# Designing a minibinder against archaeal uL18

The target is the archaeal large ribosomal subunit protein uL18.

Target sequence: MARVFVPYKRKQKGRTDYKKRLKLVLSKKPRIVIRKSLKSMNVQLVQYTEKGDKVLLCASSHDIEKMGWKYRSNSIPACYLIGILFGKKMKQAKQEDGVVDIWFYPSTKGSRLYGTIKGIIDAGIEVNAKDVMFPRQERLEGKHIAAIAKKNPNNFSRYNKENLKADDLPKQVEALKKKILENG

Starting binder: HFSSLEQSILEFMREAKAEGEERSREYGSPEVYDMVVAEALDEAYDLLDDDEAAVEALRREAFG

Predicted starting complex, target first:
């Protein structure tokens, strides 16, 4: 029984994770904390201090929605854009690197987390993550979704209800990415 | 039988399986397979509007 339902609760694996967490605290580098929910993604930059944790920066699904993102806000492309926004905020705050706190999530559910991390890296931030784990660029850009929707135009009603064209998804990802990197 | 949309997703899931197997061998990292499968499932949930039963049927057919 090695399954972990809630990474913040005490479980058998918590002893190993606690040791890794303690090492991160002692390194004094700011921590990148990625939190997902049913419909959103939230990213925070957290600094450990002797008096407690301080949240320095944040970015979320809500932020890209305010910038005009109308597609699903918890998809891999959305998480990639949130990551880019977060990394841009870090650059503006002169934070050039951080440590990602991802060992609480099982790898079988980590695709949105690694999509977010890839966005942070693409914004110019140094992060302790393995390149091999990142989604390929086509998935980050929404090209897989667009290709399937193009083959099935009559059966892809979600985007039609929103007056969105799935074929435009990769173009909208690139446009928002450029907007974020240009203006921050 | 699967619908036209489901069949298209199944094709991409099978491509994801092959990609995951190849990358896992190339990097000596079995967790890469799990990550590529998770990516495909995330896309399936998006395309099928969170229809758990439909995604599970496709998962079983593509990944066993």

All structures here are computer models, and every effect on binding is predicted from them rather than measured.

## Step 1

Does S4D+E11Q+R23Y+Y27I sacrifice binding strength? Yes, predicted strength falls sharply.

In the binder's first helix, S4 hydrogen-bonds to target N152, E11 pairs with target K151, R23 hydrogen-bonds to the target backbone at V132 and F134, and Y27 rests on that same valine. The variant cannot be placed reliably, and no single replacement can be blamed.

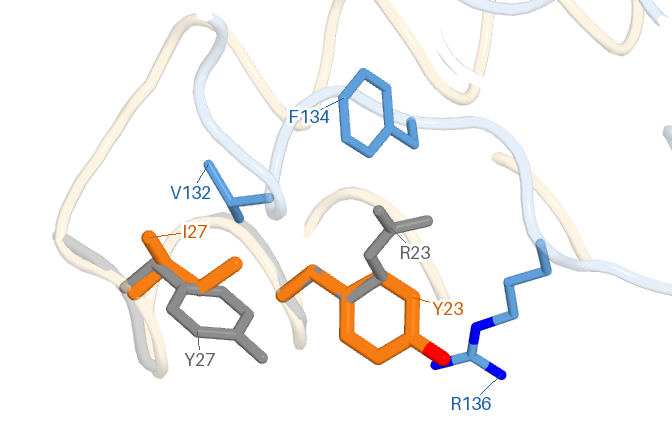
R23Y+Y27I laid onto the earlier pose, with old side chains gray, new ones orange, and target V132, F134 and R136 blue. Throughout, dashed lines are the polar contacts of just the one model drawn; some don't hold up in repeat predictions, and the text doesn't count them.

## Step 2

Is E11N+D46Q harmful or helpful to the complex? Very harmful, according to the prediction.

Both replacements remove a negative charge from a salt bridge: E11 pairs with target K151, and D46, in the second helix, with target R72. D46 also hydrogen-bonds to target Y159. Lost charge pairing may be the cause, though the variant's position is uncertain.

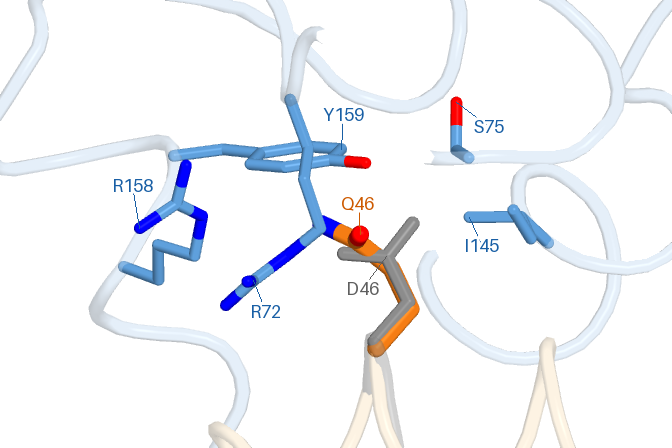
D46Q laid onto the earlier pose near target R72, R158 and Y159.

## Step 3

After L47V+D49Y, does predicted binding go down? Yes, a long way.

Binder L47 sits against the target's hydrophobic I145, I148 and F156, while D49, in the following loop, pairs with target R158. No dependable pose emerges, but valine may be too short for that patch, and tyrosine lacks the charge for the salt bridge.

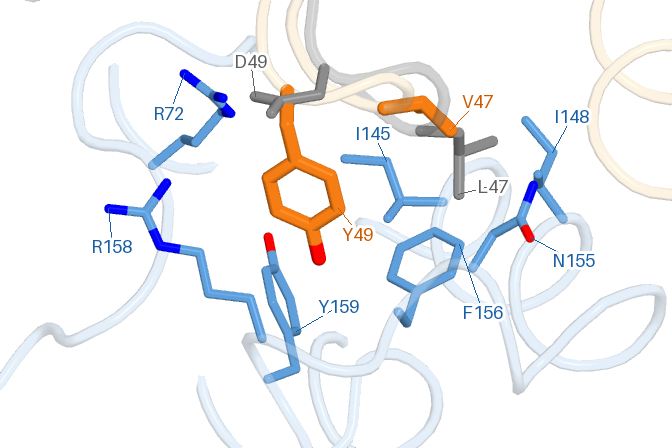
L47V+D49Y with target I145, I148, F156 and R158.

## Step 4

Does S4Q+A38Q+E43S+D46F sacrifice binding strength? No, predicted strength improves, and this variant becomes the incumbent, the design on which further replacements are made.

F46 gives up aspartate's salt bridge and hydrogen bond to lie against target Y71, R72, S75, I145 and L169. S43 keeps a hydrogen bond to target H144 but loses the salt bridge to R139. Q38 settles against target S111, Q4 loses its hydrogen bond to target N152, and binder E11 parts from target K151. The ring's broad packing plausibly outweighs these losses, although this step does not isolate it.

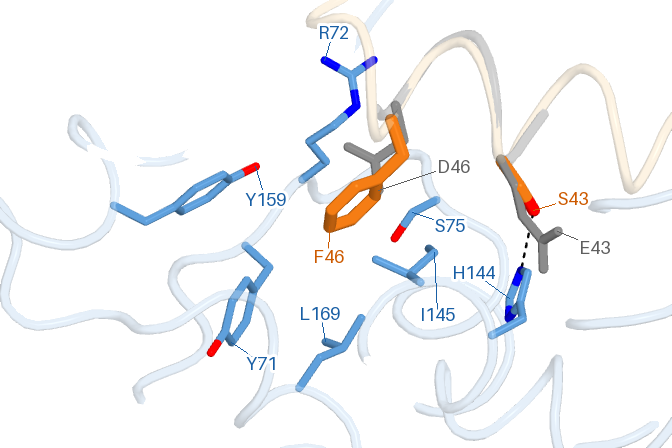
E43S+D46F with target Y71, R72, H144, I145 and L169.

## Step 5

Is R23E+M35L harmful or helpful to the complex? Harmful, in the model.

E23 forms a salt bridge with target R136, where arginine faces a like charge, but gives up the hydrogen bonds to the target backbone. L35 keeps methionine's contacts with target G110, Y114 and M133 and loses S111. The new charge pair apparently does not repay what is lost.

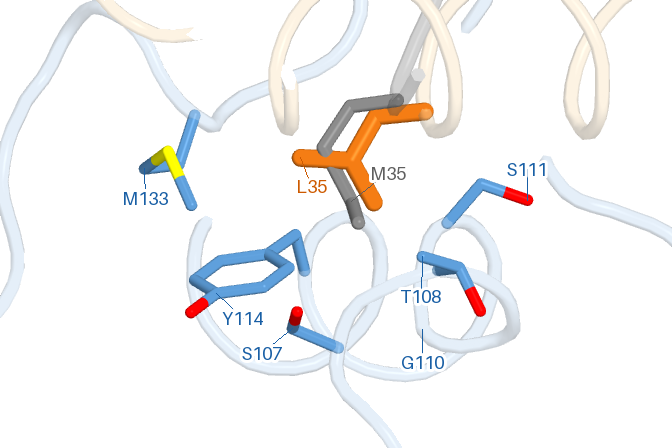
M35L with target G110, S111, Y114 and M133.

## Step 6

After Q4D+F12D+Q38A+S43A, does predicted binding go down? Yes, steeply.

The incumbent's F12 lies against target R139, H144 and I148, a surface that a small, charged aspartate probably covers poorly. The alanines remove the side chains that reach target S111 and H144, while Q4 has little contact to lose. With no trustworthy pose, these effects cannot be separated.

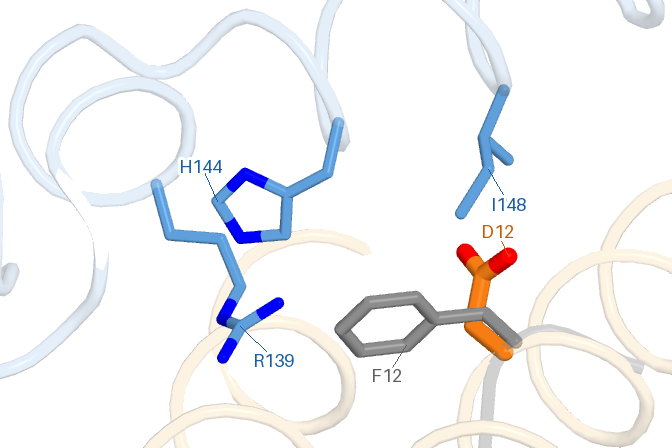
F12D laid onto the earlier pose near target R139, H144 and I148.

## Step 7

Does L5I+E19Q+F46V+D49N sacrifice binding strength? Yes, a large loss is predicted.

The amides remove the charges that pair E19 with target R136 and R139, and D49 with target R158. Valine offers much less surface than F46, and isoleucine reshapes the side chain lying on target N152, N155 and F156. Any of these could matter, and the model finds no convincing placement.

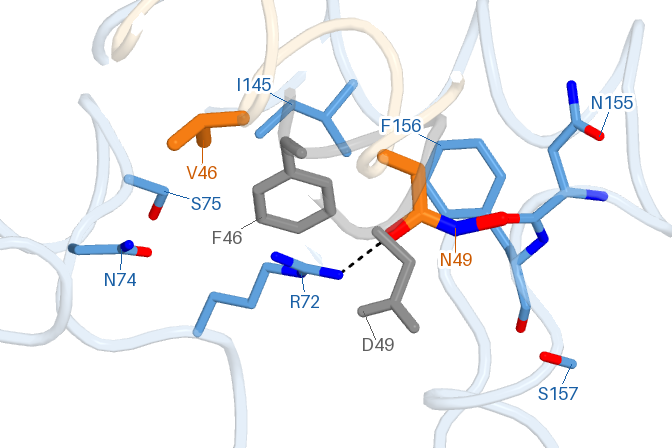
F46V+D49N with target R72, S75, I145 and F156.

## Step 8

Is D34P+S43D harmful or helpful to the complex? Helpful, by prediction, and both replacements join the incumbent.

D43 trades serine's hydrogen bond to target H144 for a salt bridge with R139 and packing against R139 and I145. P34 meets target T108, where aspartate has no lasting contact. Elsewhere, binder E31 regains its salt bridge with target K130. Restoring an acid beside R139 is a likely benefit, but the proline may share the credit.

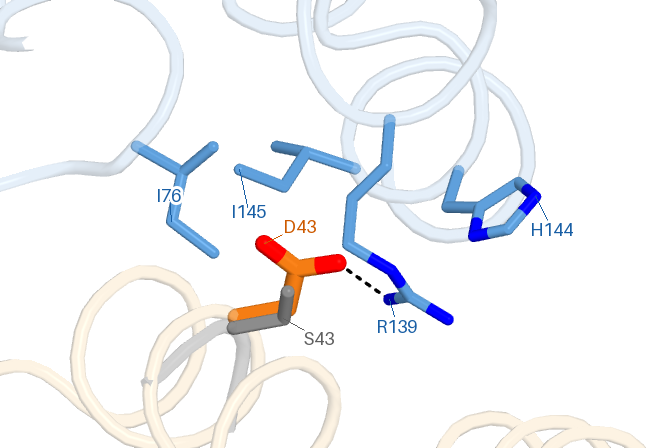
S43D with target I76, R139, H144 and I145.

## Step 9

After I9W+E19W+D42L+L47Y, does predicted binding go down? Yes, by a wide margin.

I9 and L47 both touch target I148, and larger rings may crowd that helix. W19 cannot keep the salt bridge to target R136, and L42 removes a polar side chain beside target S111 and R112. These remain possibilities, since the variant's pose is unresolved.

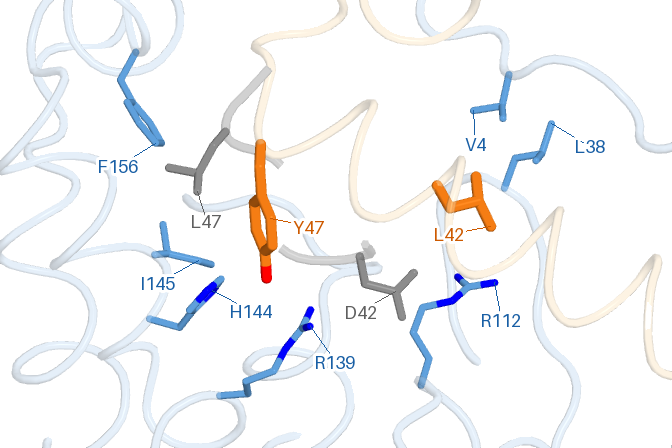
D42L+L47Y with target R112, I145 and F156.

## Step 10

Does Q4A+E39W sacrifice binding strength? Yes, predicted strength drops.

Binder position 4 only grazes the target either way. W39 keeps glutamate's packing on target I76, S111, P135 and R139, adds M133 and F134, and hydrogen-bonds to the S111 backbone. However, its salt bridge with R139 disappears, and binder D43 stops packing against that arginine. Charge seems to be worth more here than added surface.

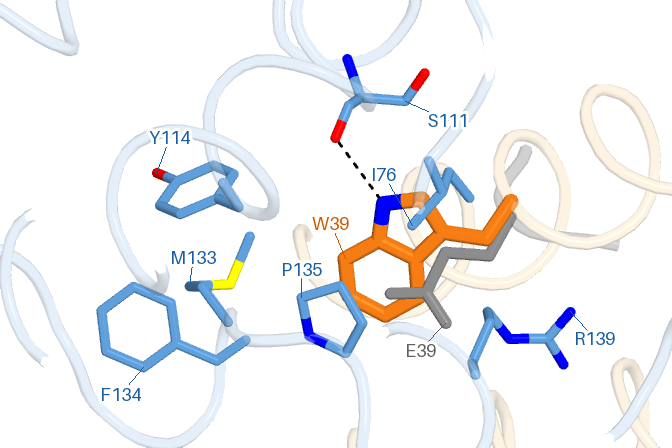
E39W with target S111, M133, F134, P135 and R139.

## Step 11

Is R23E alone harmful or helpful to the complex? It is predicted to be very harmful.

An acid near target R136 looks attractive, but glutamate's side chain cannot donate hydrogen bonds to the target backbone at V132 and F134 as arginine's can. Those bonds probably outweigh the repulsion between the arginines. This variant has no reliable pose, and the contacts do not explain why the penalty exceeds that of step 5.

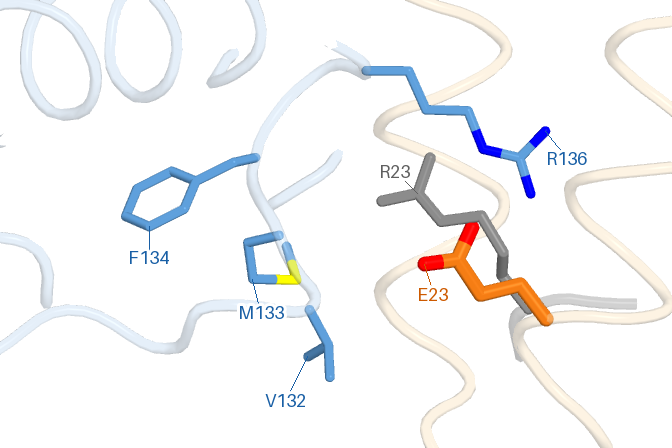
R23E laid onto the earlier pose near target V132, F134 and R136.

## Step 12

After M35A+E39K, does predicted binding go down? Yes, severely.

Alanine removes most of a side chain that spans target S107, G110, S111, Y114 and M133. Lysine puts a positive charge where E39 pairs with target R139. Lost packing and repulsion are both plausible causes, though no clear binding arrangement emerges.

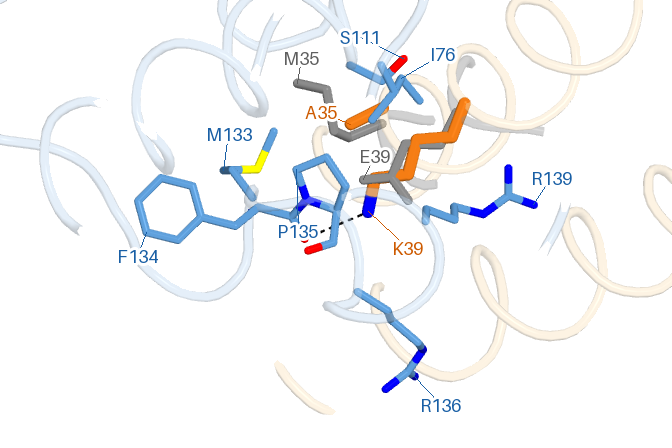
M35A+E39K with target S111, M133, P135 and R139.

## Step 13

Does L5Q+A40L sacrifice binding strength? Yes, the computed loss is large.

Binder L5 lies against target N152, N155 and F156, with a backbone hydrogen bond to N152. Polar glutamine may suit that packing less well. A40 only brushes target R139, and there may be no room for leucine. The model cannot place the variant well enough to tell.

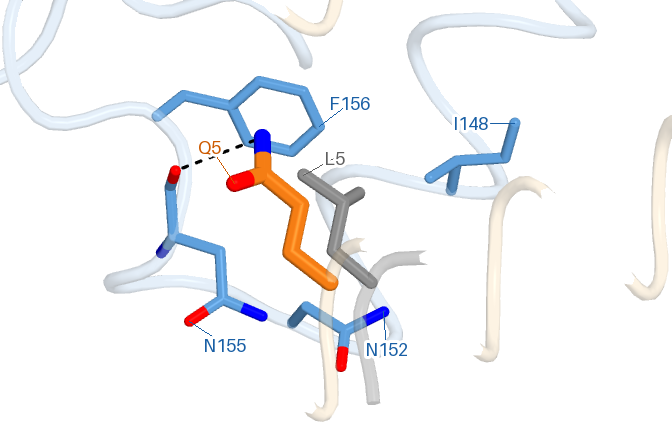
L5Q with target I148, N152, N155 and F156.

## Step 14

Is F12Y harmful or helpful to the complex? Helpful, in the model, so Y12 enters the incumbent.

The ring stays against target H144 and I148, and the residue gains a hydrogen bond to target R139. Its contact with target A147 fades, as does that of binder I9 with I148. The added hydroxyl probably accounts for the gain, supplying a polar link while preserving most of the aromatic packing.

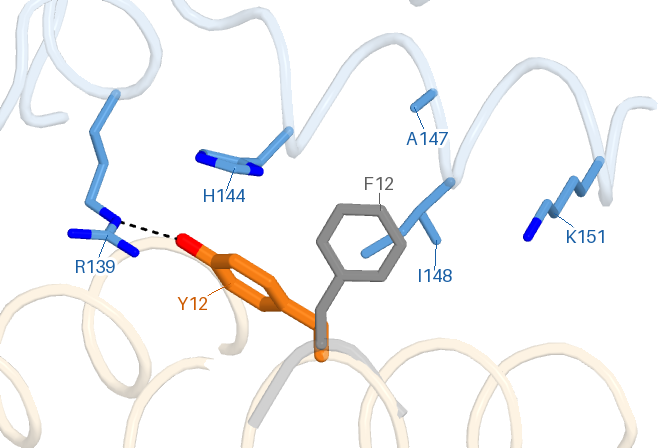
F12Y with target R139, H144, A147 and I148.

## Step 15

After A16L+E19N+Y27F+E39Q, does predicted binding go down? Yes, greatly.

N19 loses the salt bridges to target R136 and R139 and finds no steady partner. Q39 hydrogen-bonds to target R139 but loses the salt bridge and the packing on I76 and S111. Binder R23 also loses its bond to target F134. Contacts at L16 and F27 hardly change, which points to the neutralized acids as the likelier cause.

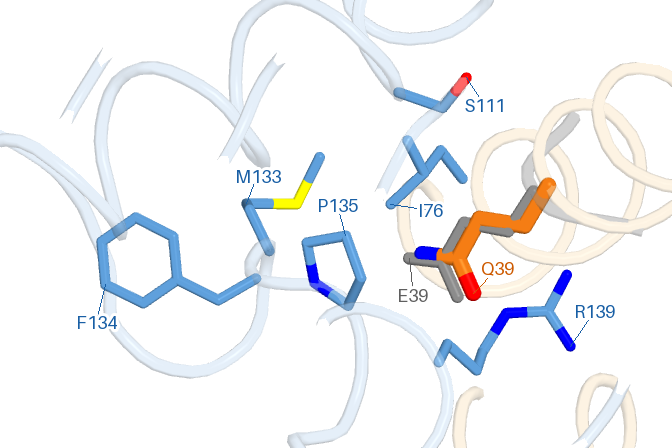
E39Q with target I76, S111, P135 and R139.

## Step 16

Does L5F+S8D+E39D+F46I sacrifice binding strength? Yes, predicted binding is much weaker.

Of the ring's target partners, I46 keeps only I145. D39 still pairs with target R139 but no longer reaches I76 or P135, and F5 exchanges target F156 for I148. D8 gains a salt bridge to target K151, while binder E19 loses one to R139. Reduced packing probably dominates.

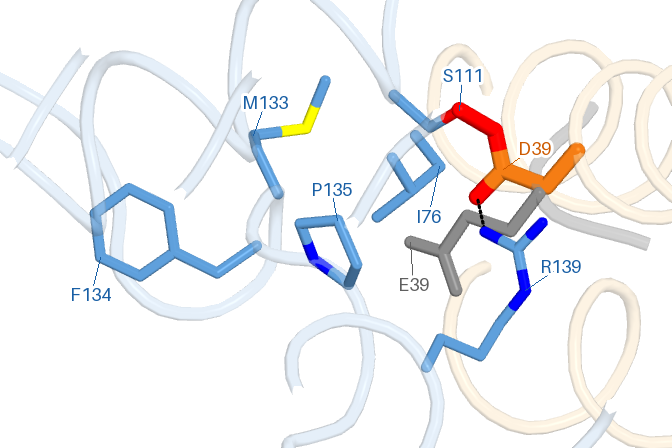
E39D with target I76, S111, P135 and R139.

## Step 17

Is F46D harmful or helpful to the complex? Very harmful, the model predicts.

Back at its starting identity, D46 touches target R72, pairs with R158 and hydrogen-bonds to Y159, yet abandons target Y71, S75, I145 and L169. This lone replacement isolates the value of F46 and suggests that the site rewards broad packing over charge pairing.

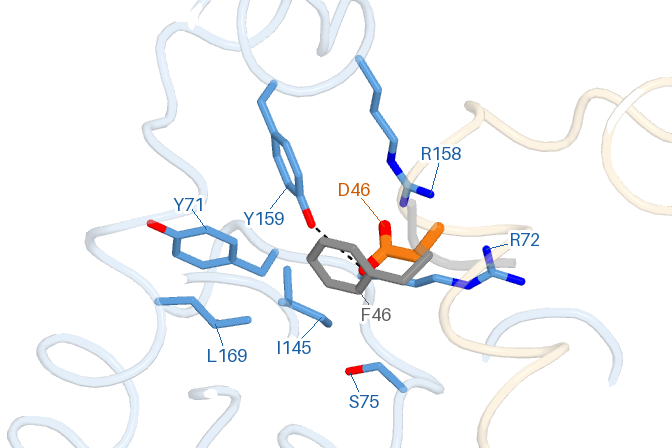
F46D with target Y71, R72, I145, R158, Y159 and L169.

## Step 18

After D42E+D43K, does predicted binding go down? Yes, sharply.

Binder D42 fits against target I76 and R112 and hydrogen-bonds to S111, an arrangement that a longer acid may disturb. K43 reverses the charge paired with target R139. Repulsion is a reasonable guess, but the variant has no dependable pose.

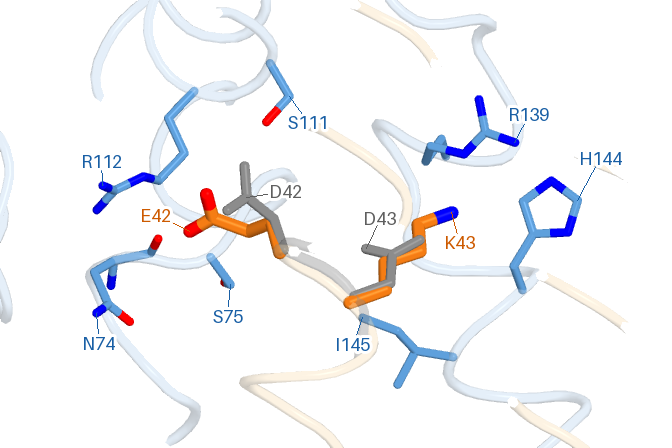
D42E+D43K laid onto the earlier pose near target S111, R112, R139 and I145.

## What this target wants

The best design is the incumbent from step 14. It carries S4Q+F12Y+D34P+A38Q+E43D+D46F, has a confidently modelled interface, and is predicted to bind far better than the starting binder.

Final binder: HFSQLEQSILEYMREAKAEGEERSREYGSPEVYPMVVQEALDDAYFLLDDDEAAVEALRREAFG

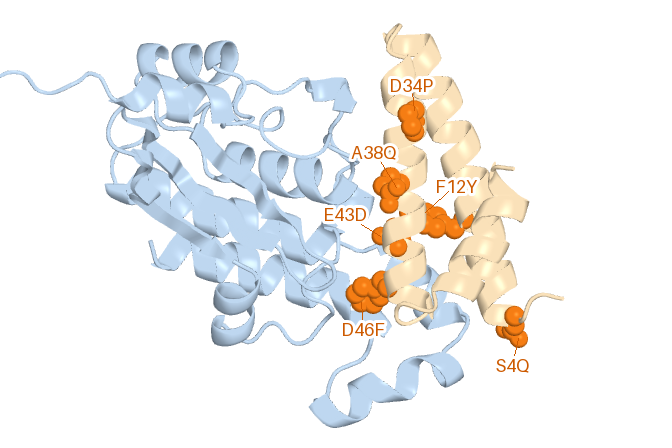
The final complex, with the target pale blue, the binder pale orange and side chains that differ from the start as orange spheres.

The predictions favor acids and a hydrogen-bonding ring around target R139. Binder E19, E39 and D43 form salt bridges with it, and Y12 hydrogen-bonds to it while covering target H144 and I148. They also favor a broad aromatic side chain at binder position 46, among target Y71, R72, S75, I145, Y159 and L169, and arginine at position 23 to bond with the target backbone. Y12, R23 and F46 have the clearest support, because each is tested by a single replacement.

Less directly, the predictions favor keeping hydrophobic L5, M35 and L47, along with the acids D42 and D49. They argue against neutralizing or reversing the charges facing target R139, shrinking the rings at binder positions 12 and 46, and giving up backbone hydrogen bonds or broad packing merely to gain a salt bridge.